The target is an acetyltransferase from Sphingomonas.

Target sequence: MATEHWQRTKLRALILRIQGSVFISDRWRRRLLNFAGARIHPTATVRHSCWLDSADIVMGRDAMLNCFARYDGAAQLTFEDGARVSSGVTFTTSTHHHTGDPTRRSSPETINAPITIKAGCWVMTDVTINPGVTIGEGCEIGAQAVVTEDTAPNGLYVNMVGASGTVRARRIKDLPVRRGARPVALVRG

Starting binder sequence: DDDDEEEMIQAAGQLIILQVLLEIVKEYKEGNDLSPDDRKELSDFIKALEREIEELIKELEEMEEKE

Structure prediction before any mutation:
């Protein structure tokens, strides 16, 4: 049991290191990640050069994770259908408590919380997403945004400088809600 | 041309990586006392690797013959 678990963990670790190679095709990268424990839909894509510390990844139809992503692997990372993530995005699923002690500011214990990118979202280049964040369906997250809390659906979020000088994602625009492809039974204005 | 050469390099790189992975997985399977479910999972994965390796070899041979 323990020995078997240790060996399987090492095989998964090896796969996580080699899957990112530019030489591995996107098709095989998906297969490797799924063998390591991911649940990636056949139509979803993970590009090369992603640093993934865990295969605890779920990707729905047409979901995409572009190159140079970083995922610390402490809790599940989910991309719902149509969620598209541009290059260089950082997914932080683990953090620490603030100790208040100047000799060791970060606690020894961790706080782990999953990240969910809901359906249809576009997360632009170099965004950072904090532990436990859910990005609501149909959102656009502007390049280099730091997303520290959940976003309500169908919004454009970009970095804004707050009064304290803190930079984080803020909703600056409501995005249109598309209604195509619905049955005629929803007729009415 | 440069596009053909790039394709050949990509196929050769993937071939090398998958061949190394295949040997590691085979050694792991043979060197451990696995549950029937785990053994089947590894056998299926090995078969998938062997199939892809065979396809890559054929692809590379076809590219060389075009030269």
């Amino acid at each position: 049991m323990a020995t078997e678990h240790w060996q399987r963990t090492k095989l998964r670790a090896l796969i996580l290191r080699i899957q990112g190679s530019v030489f591995i095709s996107d098709r095989w990268r998906r297969r490797l990640l799924n063998f390591a424990g991911a649940r990636i839909h056949p139509t979803a894509t993970v590009r090369h050069s992603c640093w993934l510390d865990s295969a605890d990844i779920v990707m729905g139809r047409d979901a995409m994770l572009n190159c140079f992503a970083r995922y610390d692997g402490a809790a599940q990372l989910t991309f719902e259908d149509g969620a598209r993530v541009s290059s260089g995005v950082t997914f932080t699923t683990s953090t620490h408590h603030h100790t208040g002690d100047p000799t060791r500011r970060s606690s020894p214990e961790t706080i782990n919380a999953p990240i969910t990118i809901k359906a249809g979202c576009w997360v632009m280049t170099d965004v950072t997403i904090n532990p436990g964040v859910t990005i609501g369906e149909g959102c656009e997250i502007g390049a280099q945004a730091v997303v520290t809390e959940d976003t309500a659906p169908n919004g454009l979020y970009v970095n804004m400088v707050g009064a304290s000088g803190t930079v984080r994602a803020r909703r600056i625009k409501d995005l249109p809600v598309r209604r195509g492809a619905r049955p005629v039974a929803l007729v009415r204005g | 041309d440069d596009d053909d050469e790039e394709e050949m390099i990509q196929a050769a790189g993937q071939l090398i990586i998958l061949q190394v992975l295949l040997e590691i997985v085979k050694e792991y399977k043979e060197g451990n006392d696995l549950s029937p479910d785990d053994r089947k999972e590894l056998s299926d994965f090995i078969k998938a690797l062997e199939r892809e390796i065979e396809e890559l070899i054929k692809e590379l041979e076809e590219m060389e013959e075009k030269e």

All structures and binding outcomes described here are computed, not measured.

The first variant is Asp38→Ser/Glu41→Ala, both in the binder's second helix. Asp38 grazes the target's Arg8, while Glu41 forms a salt bridge with that arginine and rests against the target's Phe35. For this pair, the model expects binding to fall. The variant cannot be placed reliably on the target, plausibly because the changes remove both negative charges near Arg8. The starting design remains the running best.

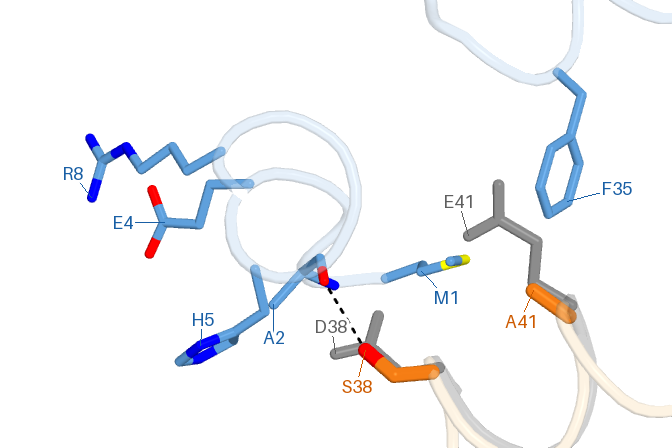
Asp38→Ser/Glu41→Ala near the target's Glu4, Arg8 and Phe35, with old side chains in gray, new ones in orange and target residues in blue. Only one of the repeated predictions is pictured each time, with dashes for its possible hydrogen bonds; the description keeps to bonds found in a majority of the models.

Leu42→Val/Ala48→Glu also alters the second helix, where Leu42 lies against the target's Phe35 and Ala48 just reaches its Trp28. Introduce these changes and what you get is a predicted improvement in binding. Glu48 now lies along Trp28, although Val42 only skims Phe35 and the binder's Leu18 loses contact with Trp28. The longer side chain at 48 may cover the tryptophan better and bring a negative charge near the target's Arg31, but neither change is tested alone. Both are carried forward.

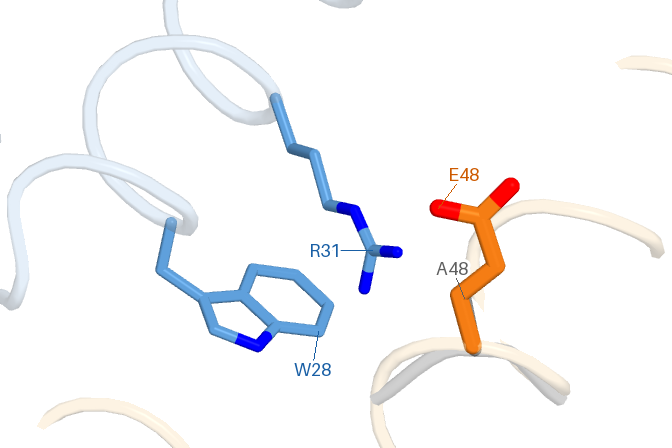
Ala48→Glu beside the target's Trp28 and Arg31.

Glu5→Met replaces a residue near the start of the first helix that has no lasting contact with the target. Under this variant, the interaction is predicted to be favoured. Methionine makes no steady contact either, so the interface does not explain the gain, though thinning a cluster of acidic residues might help the binder indirectly. Met5 joins the running best.

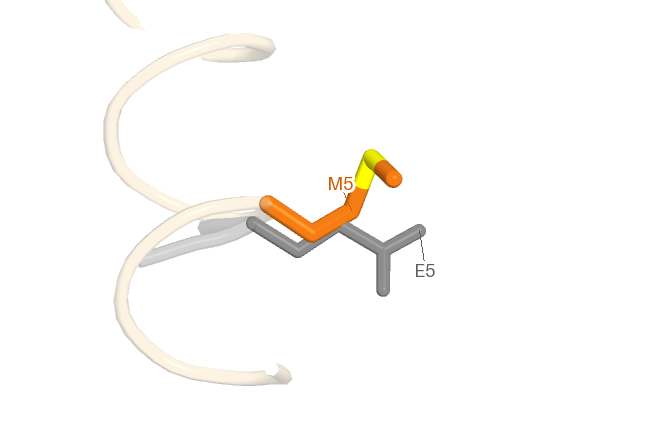
Glu5→Met, with no target residue close enough to be drawn.

Tyr28→Gln/Glu41→Gly changes one residue in each helix. The binder's Tyr28 sits against the target's Gln7, Arg8 and Leu11, and Glu41 pairs with Arg8. By prediction, this is likely a major setback, and no dependable bound arrangement emerges. Glutamine lacks the broad face of a ring, while glycine gives up the charge and tends to loosen a helix. Either could be responsible, and both are discarded.

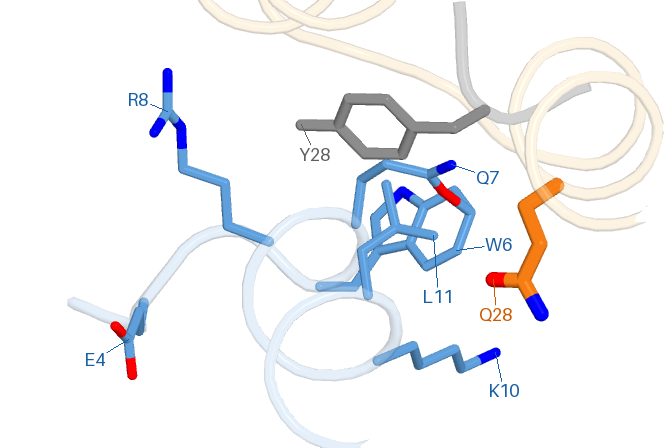
Tyr28→Gln among the target's Gln7, Arg8 and Leu11.

Asp3→Glu lengthens an acidic side chain at the beginning of the first helix, where it has no regular partner on the target. With this change, predicted binding holds about steady. Glu3 finds no partner either, as might be expected when the same charge stays away from the interface. The running best is unchanged.

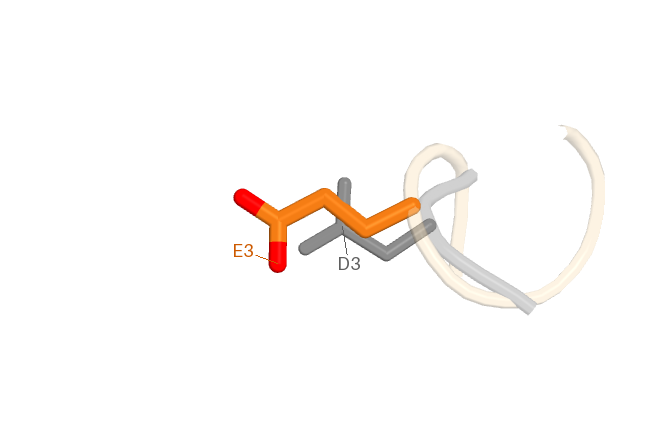
Asp3→Glu, with no target residue within drawing range.

Asp3→Glu/Glu27→Asn/Tyr28→Phe repeats that change alongside two at the far end of the helix. Of the old residues, only Tyr28 engages the target, at Gln7, Arg8 and Leu11. Following these changes, the modelled complex is more stable. Phe28 keeps the same neighbours, suggesting that the ring matters here and the hydroxyl is dispensable. Glu3 and Asn27 stay off the target, while the binder's Val25 and Leu34 slip away from the target's Leu11 and Glu4, respectively. The contacts do not explain the gain, and since Asp3→Glu did little alone, the other changes are the likelier source. All three are kept.

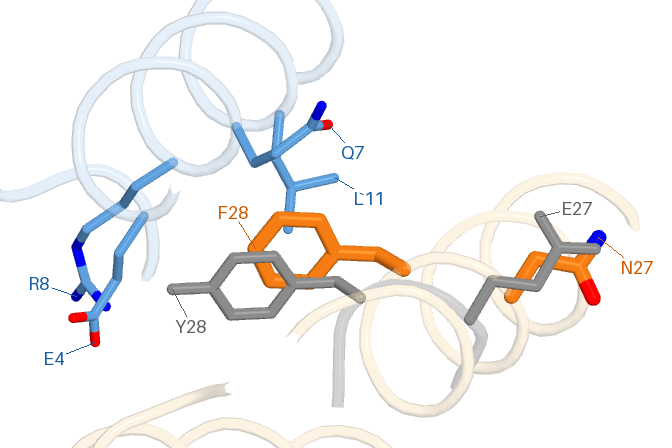
Glu27→Asn/Tyr28→Phe near the target's Glu4, Gln7, Arg8 and Leu11.

Val20→Pro/Ile24→Val falls within the binder's first helix. Val20 has no steady target contact, and Ile24 leans on the target's Leu14. For this variant, the model expects binding to rise. Val24 still meets Leu14, and Pro20 stays clear of the target. Elsewhere, the binder's Ile17 gains contact with the target's Ile18, while its Gln14 loses one hydrogen bond to the target's Ser25 but keeps the bond to that residue's backbone. Proline often bends a helix, so a subtle reseating may contribute, though its share cannot be separated from valine's. This becomes the running best.

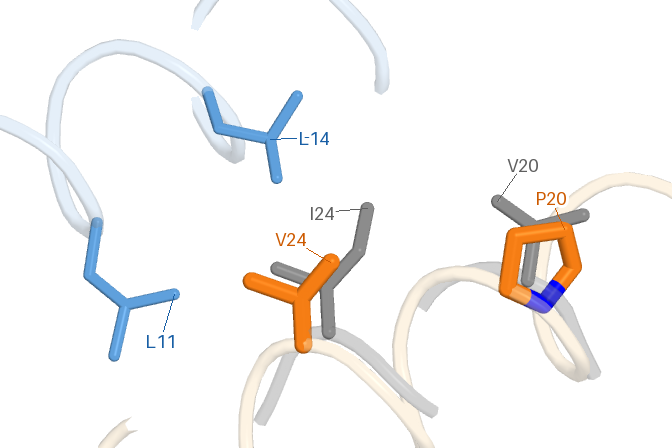
Val20→Pro/Ile24→Val near the target's Leu11 and Leu14.

Gln14→Leu/Phe45→Val involves both helices. The binder's Gln14 nestles against Ile24 in a target loop and hydrogen-bonds to the backbone of the adjacent Ser25, while Phe45 spans the target's Trp28 and Phe35. Introduce this pair and the prediction is a steep decline in binding, with no trustworthy placement on the target. Leucine's side chain cannot make the hydrogen bond, and valine is probably too small to reach both rings. Neither is retained.

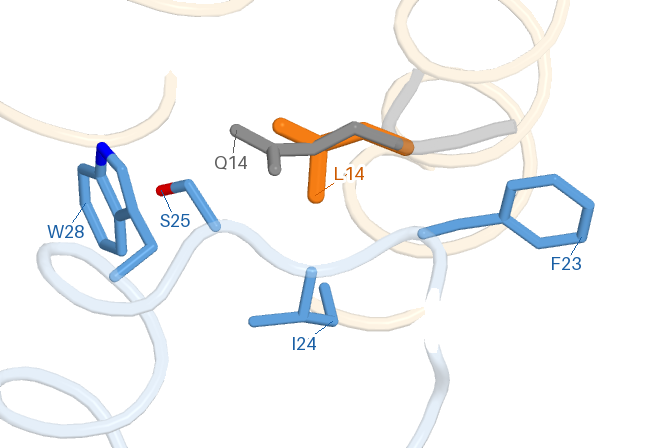
Gln14→Leu, laid onto the earlier design's pose, by the target's Phe23, Ile24, Ser25 and Trp28.

In Gln10→Asn/Glu48→Tyr, the first-helix Gln10 starts out hydrogen-bonded to the backbone of the target's Val22 and Phe23, and also touches Phe23. Glu48 lies along the target's Trp28 and forms a salt bridge with Arg31. Under this variant, the modelled interaction is strongly disfavoured, and the binder's position becomes uncertain. Asparagine may be too short to reach the loop backbone, while tyrosine trades a complementary charge for bulk. The running best stands.

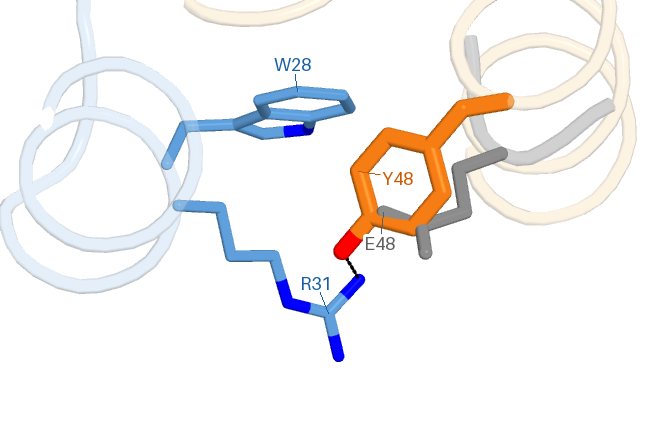
Glu48→Tyr next to the target's Trp28 and Arg31.

Gln14→Thr/Val24→Ile alters the glutamine that holds the target's Ile24 and Ser25, and restores the original residue facing the target's Leu14. The combination is likely a large setback for predicted binding. The restored isoleucine still meets Leu14, but Thr14 hydrogen-bonds to the backbone of the target's Phe23 instead of Ser25, and the binder's Gln10 loses its own bond to Phe23. A shorter polar side chain seems unable to reproduce glutamine's hold on the loop, although the isoleucine may share the cost. Both changes are dropped.

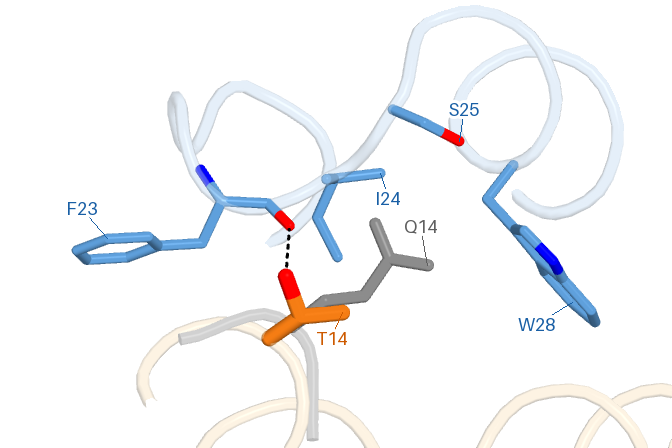
Gln14→Thr facing the target's Phe23, Ile24 and Ser25.

Asp38→Glu/Glu52→Asp lengthens one second-helix acid and shortens another. Asp38 now forms a salt bridge with the target's Arg8, despite sitting near the like-charged Glu4. Glu52 pairs with the target's Arg27, and both hydrogen-bonds to and rests on Trp28. With these changes, predicted binding weakens. Asp52 keeps those interactions and adds a salt bridge to Arg31, and the binder's Leu18 regains Trp28, but Glu38 only brushes Arg8. The lost pairing with Arg8 may outweigh the additions, so the variant is set aside.

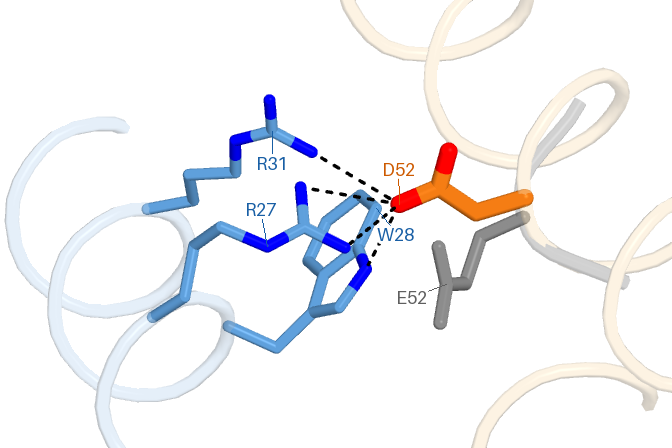
Glu52→Asp among the target's Arg27, Trp28 and Arg31.

Gln14→Met/Phe28→Leu/Asp38→Thr replaces the binder's links to the target's Ile24 and Ser25, to Gln7, Arg8 and Leu11, and to Arg8 by salt bridge, respectively. Following these changes, the complex is computed to be less stable. Met14 lies against the target's Trp28 instead, Leu28 retains only Leu11, and Thr38 touches and hydrogen-bonds to Glu4. The binder's Glu48 also loses its bridge to Arg31. The new contacts apparently do not repay these losses, and none of the changes is kept.

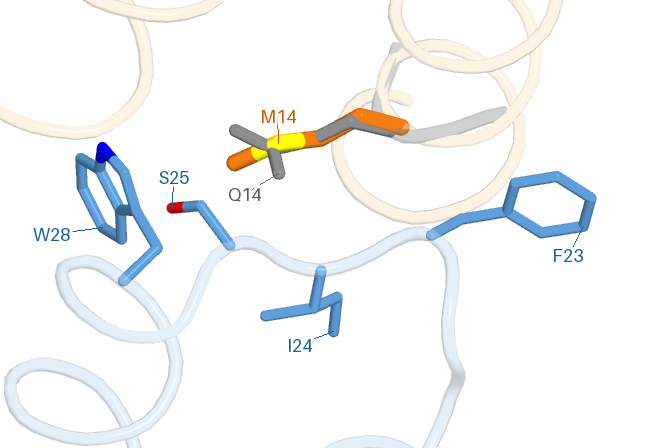
Gln14→Met near the target's Ile24, Ser25 and Trp28.

Leu21→Ala/Glu52→Ala trims the binder's first-helix Leu21, which contacts the target's Ile18, and Glu52, which engages Arg27 and Trp28. For this pair, the model expects binding to fall sharply, and it finds no convincing way to seat the binder. Alanine's methyl group probably leaves a gap beside Ile18, and it can supply neither a salt bridge nor a hydrogen bond at 52. The running best keeps both original residues.

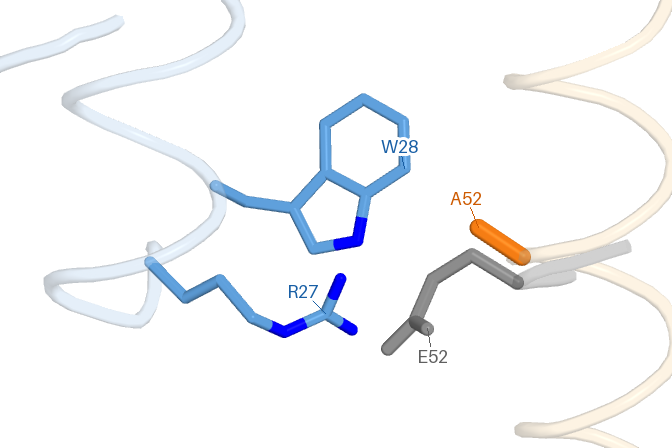
Glu52→Ala by the target's Arg27 and Trp28.

Ile9→Leu/Asp33→Ser/Leu49→Glu spans the binder. Ile9 in the first helix grazes the target's Phe23, Asp33 in the connecting loop grazes Glu4, and Leu49 in the second helix rests on Trp28. Introduce all three and you get a large predicted decline in binding. Leu9 still skims Phe23, Ser33 leaves the target, and the binder's Glu41 loses Phe35. Glu49 remains against Trp28, so a plausible cause is the cost of burying a charge in a hydrophobic spot, though that change is not isolated. The variant goes no further.

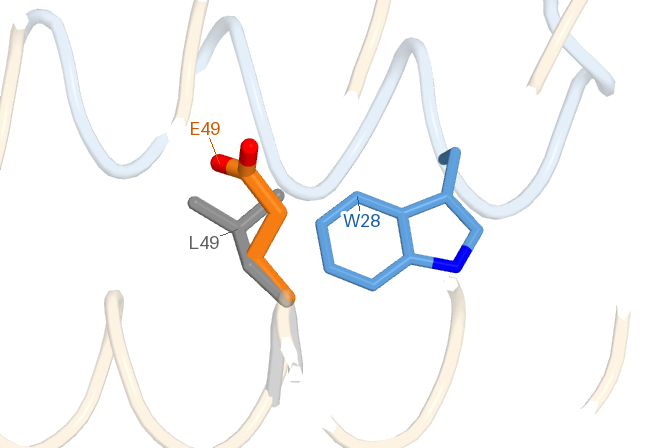
Leu49→Glu against the target's Trp28.

Gly13→Met/Ile17→Met places two methionines a turn apart on the first helix. Gly13 just reaches the target's Phe23, whereas Ile17 fits among the target's Ile18, Phe23 and Ile24. Under this variant, the interaction is expected to be disfavoured. Met13 gains a fuller contact with Phe23, but Met17 keeps only Ile24, and the binder's Gln10 loses its bond to the Val22 backbone. Added bulk may nudge the loop away, or flexible methionine may fit less snugly than branched isoleucine. Neither is adopted.

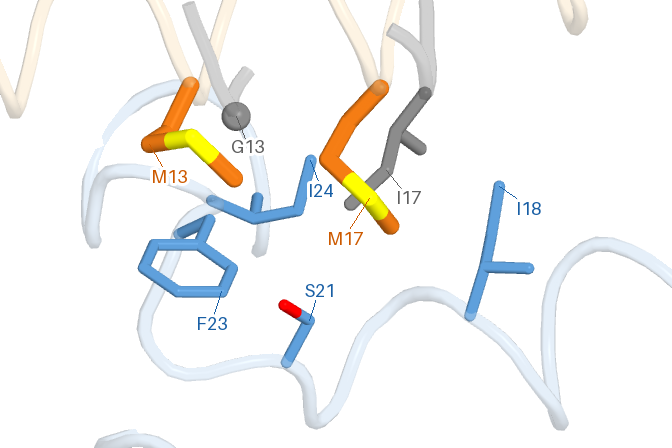
Gly13→Met/Ile17→Met near the target's Ile18, Ser21, Phe23 and Ile24.

Arg51→Glu reverses the charge of a second-helix residue with no persistent target contact. In the model, this is likely a wash. Glu51 also stays out of the interface, which probably explains why its charge matters so little. The running best keeps Arg51.

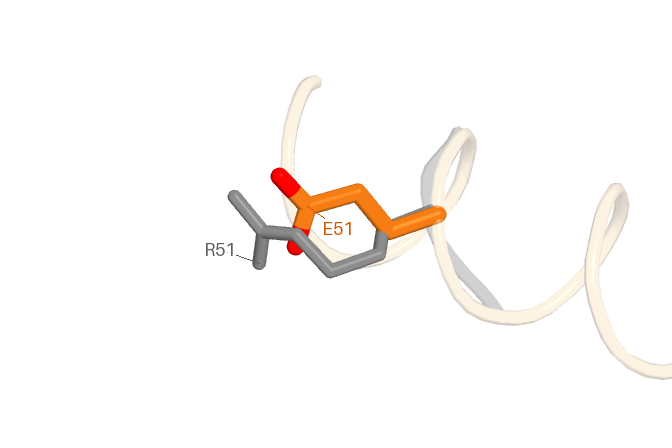
Arg51→Glu, with no target residue near enough to show.

Ile9→Thr/Gln14→Lys changes the binder's light touch on the target's Phe23 and its hold on Ile24 and Ser25. With this pair, binding is predicted to weaken. Thr9 still grazes Phe23, but Lys14 lies against the target's Trp28 instead of the loop, and the binder's Gln10 loses its bond to the Phe23 backbone. The disrupted loop bonds are the likelier cause, and both changes are left behind.

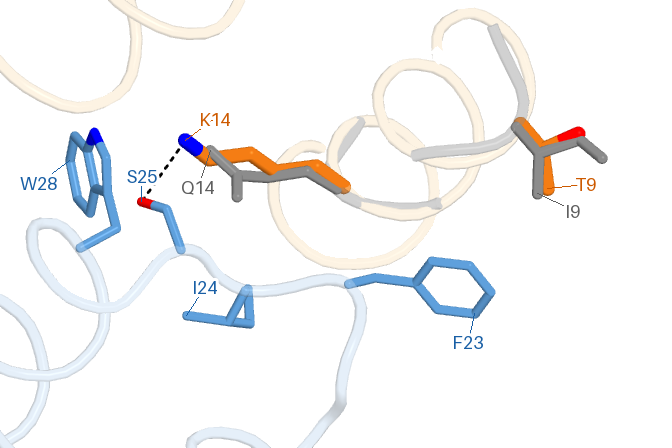
Ile9→Thr/Gln14→Lys near the target's Phe23, Ile24, Ser25 and Trp28.

Gln14→Arg alters only the binder residue that touches the target's Ile24 and bonds to the Ser25 backbone. Following this change, the predicted complex is far less stable. Arg14 merely brushes the target's Phe23, Ile24 and Ser25, and the binder's Gln10 loses its backbone bonds to both Val22 and Phe23. This single change suggests that glutamine's particular size and neutral amide suit the loop, in keeping with every other replacement tried here. Gln14 stays.

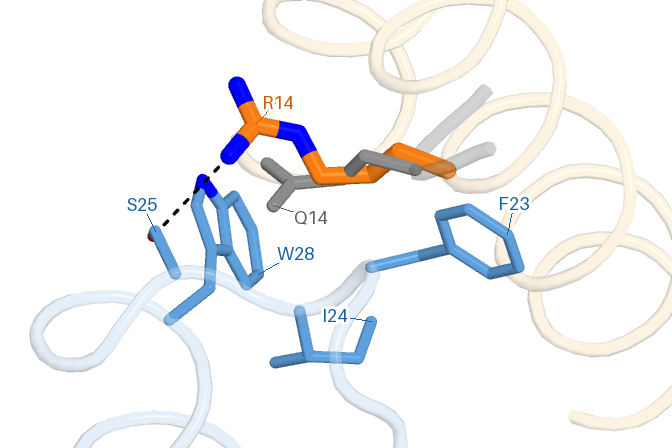
Gln14→Arg beside the target's Phe23, Ile24, Ser25 and Trp28.

The best design overall is the one reached with Val20→Pro/Ile24→Val, which also carries Asp3→Glu/Glu5→Met/Glu27→Asn/Tyr28→Phe/Leu42→Val/Ala48→Glu. It is predicted to bind far better than the starting design, with a confidently modelled interface.

Final binder sequence: DDEDMEEMIQAAGQLIILQPLLEVVKNFKEGNDLSPDDRKEVSDFIKELEREIEELIKELEEMEEKE

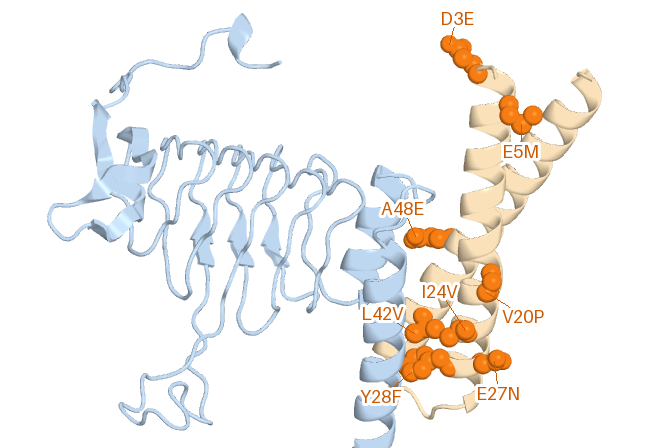
The whole final complex, with the target in pale blue, the binder in pale orange and side chains that differ from the start as orange spheres.

Against this target, the predictions favour glutamines at binder positions 10 and 14 to hydrogen-bond with the loop backbone from Val22 to Ser25. Beside them, they favour aliphatic side chains, with Ile17, Leu21 and Val24 covering the target's Leu14, Ile18, Phe23 and Ile24. An aromatic ring at binder position 28 suits the target's Gln7, Arg8 and Leu11. On the second helix, Val42, Phe45 and Leu49 offer a hydrophobic surface to the target's Trp28 and Phe35, with Glu41 also resting on Phe35. Acids around that surface meet the target's arginines: Asp38 with Arg8, Glu48 with Arg31 and Glu52 with Arg27.

The predictions argue against replacing Gln14, crowding the target's loop, shrinking the residues at 21 or 45, losing the ring at 28, putting a charge at 49 or removing the acids that face arginines. Apart from Gln14, these lessons come from combined changes and are less certain. Positions away from the interface, such as 3, 5 and 51, appear to allow more freedom.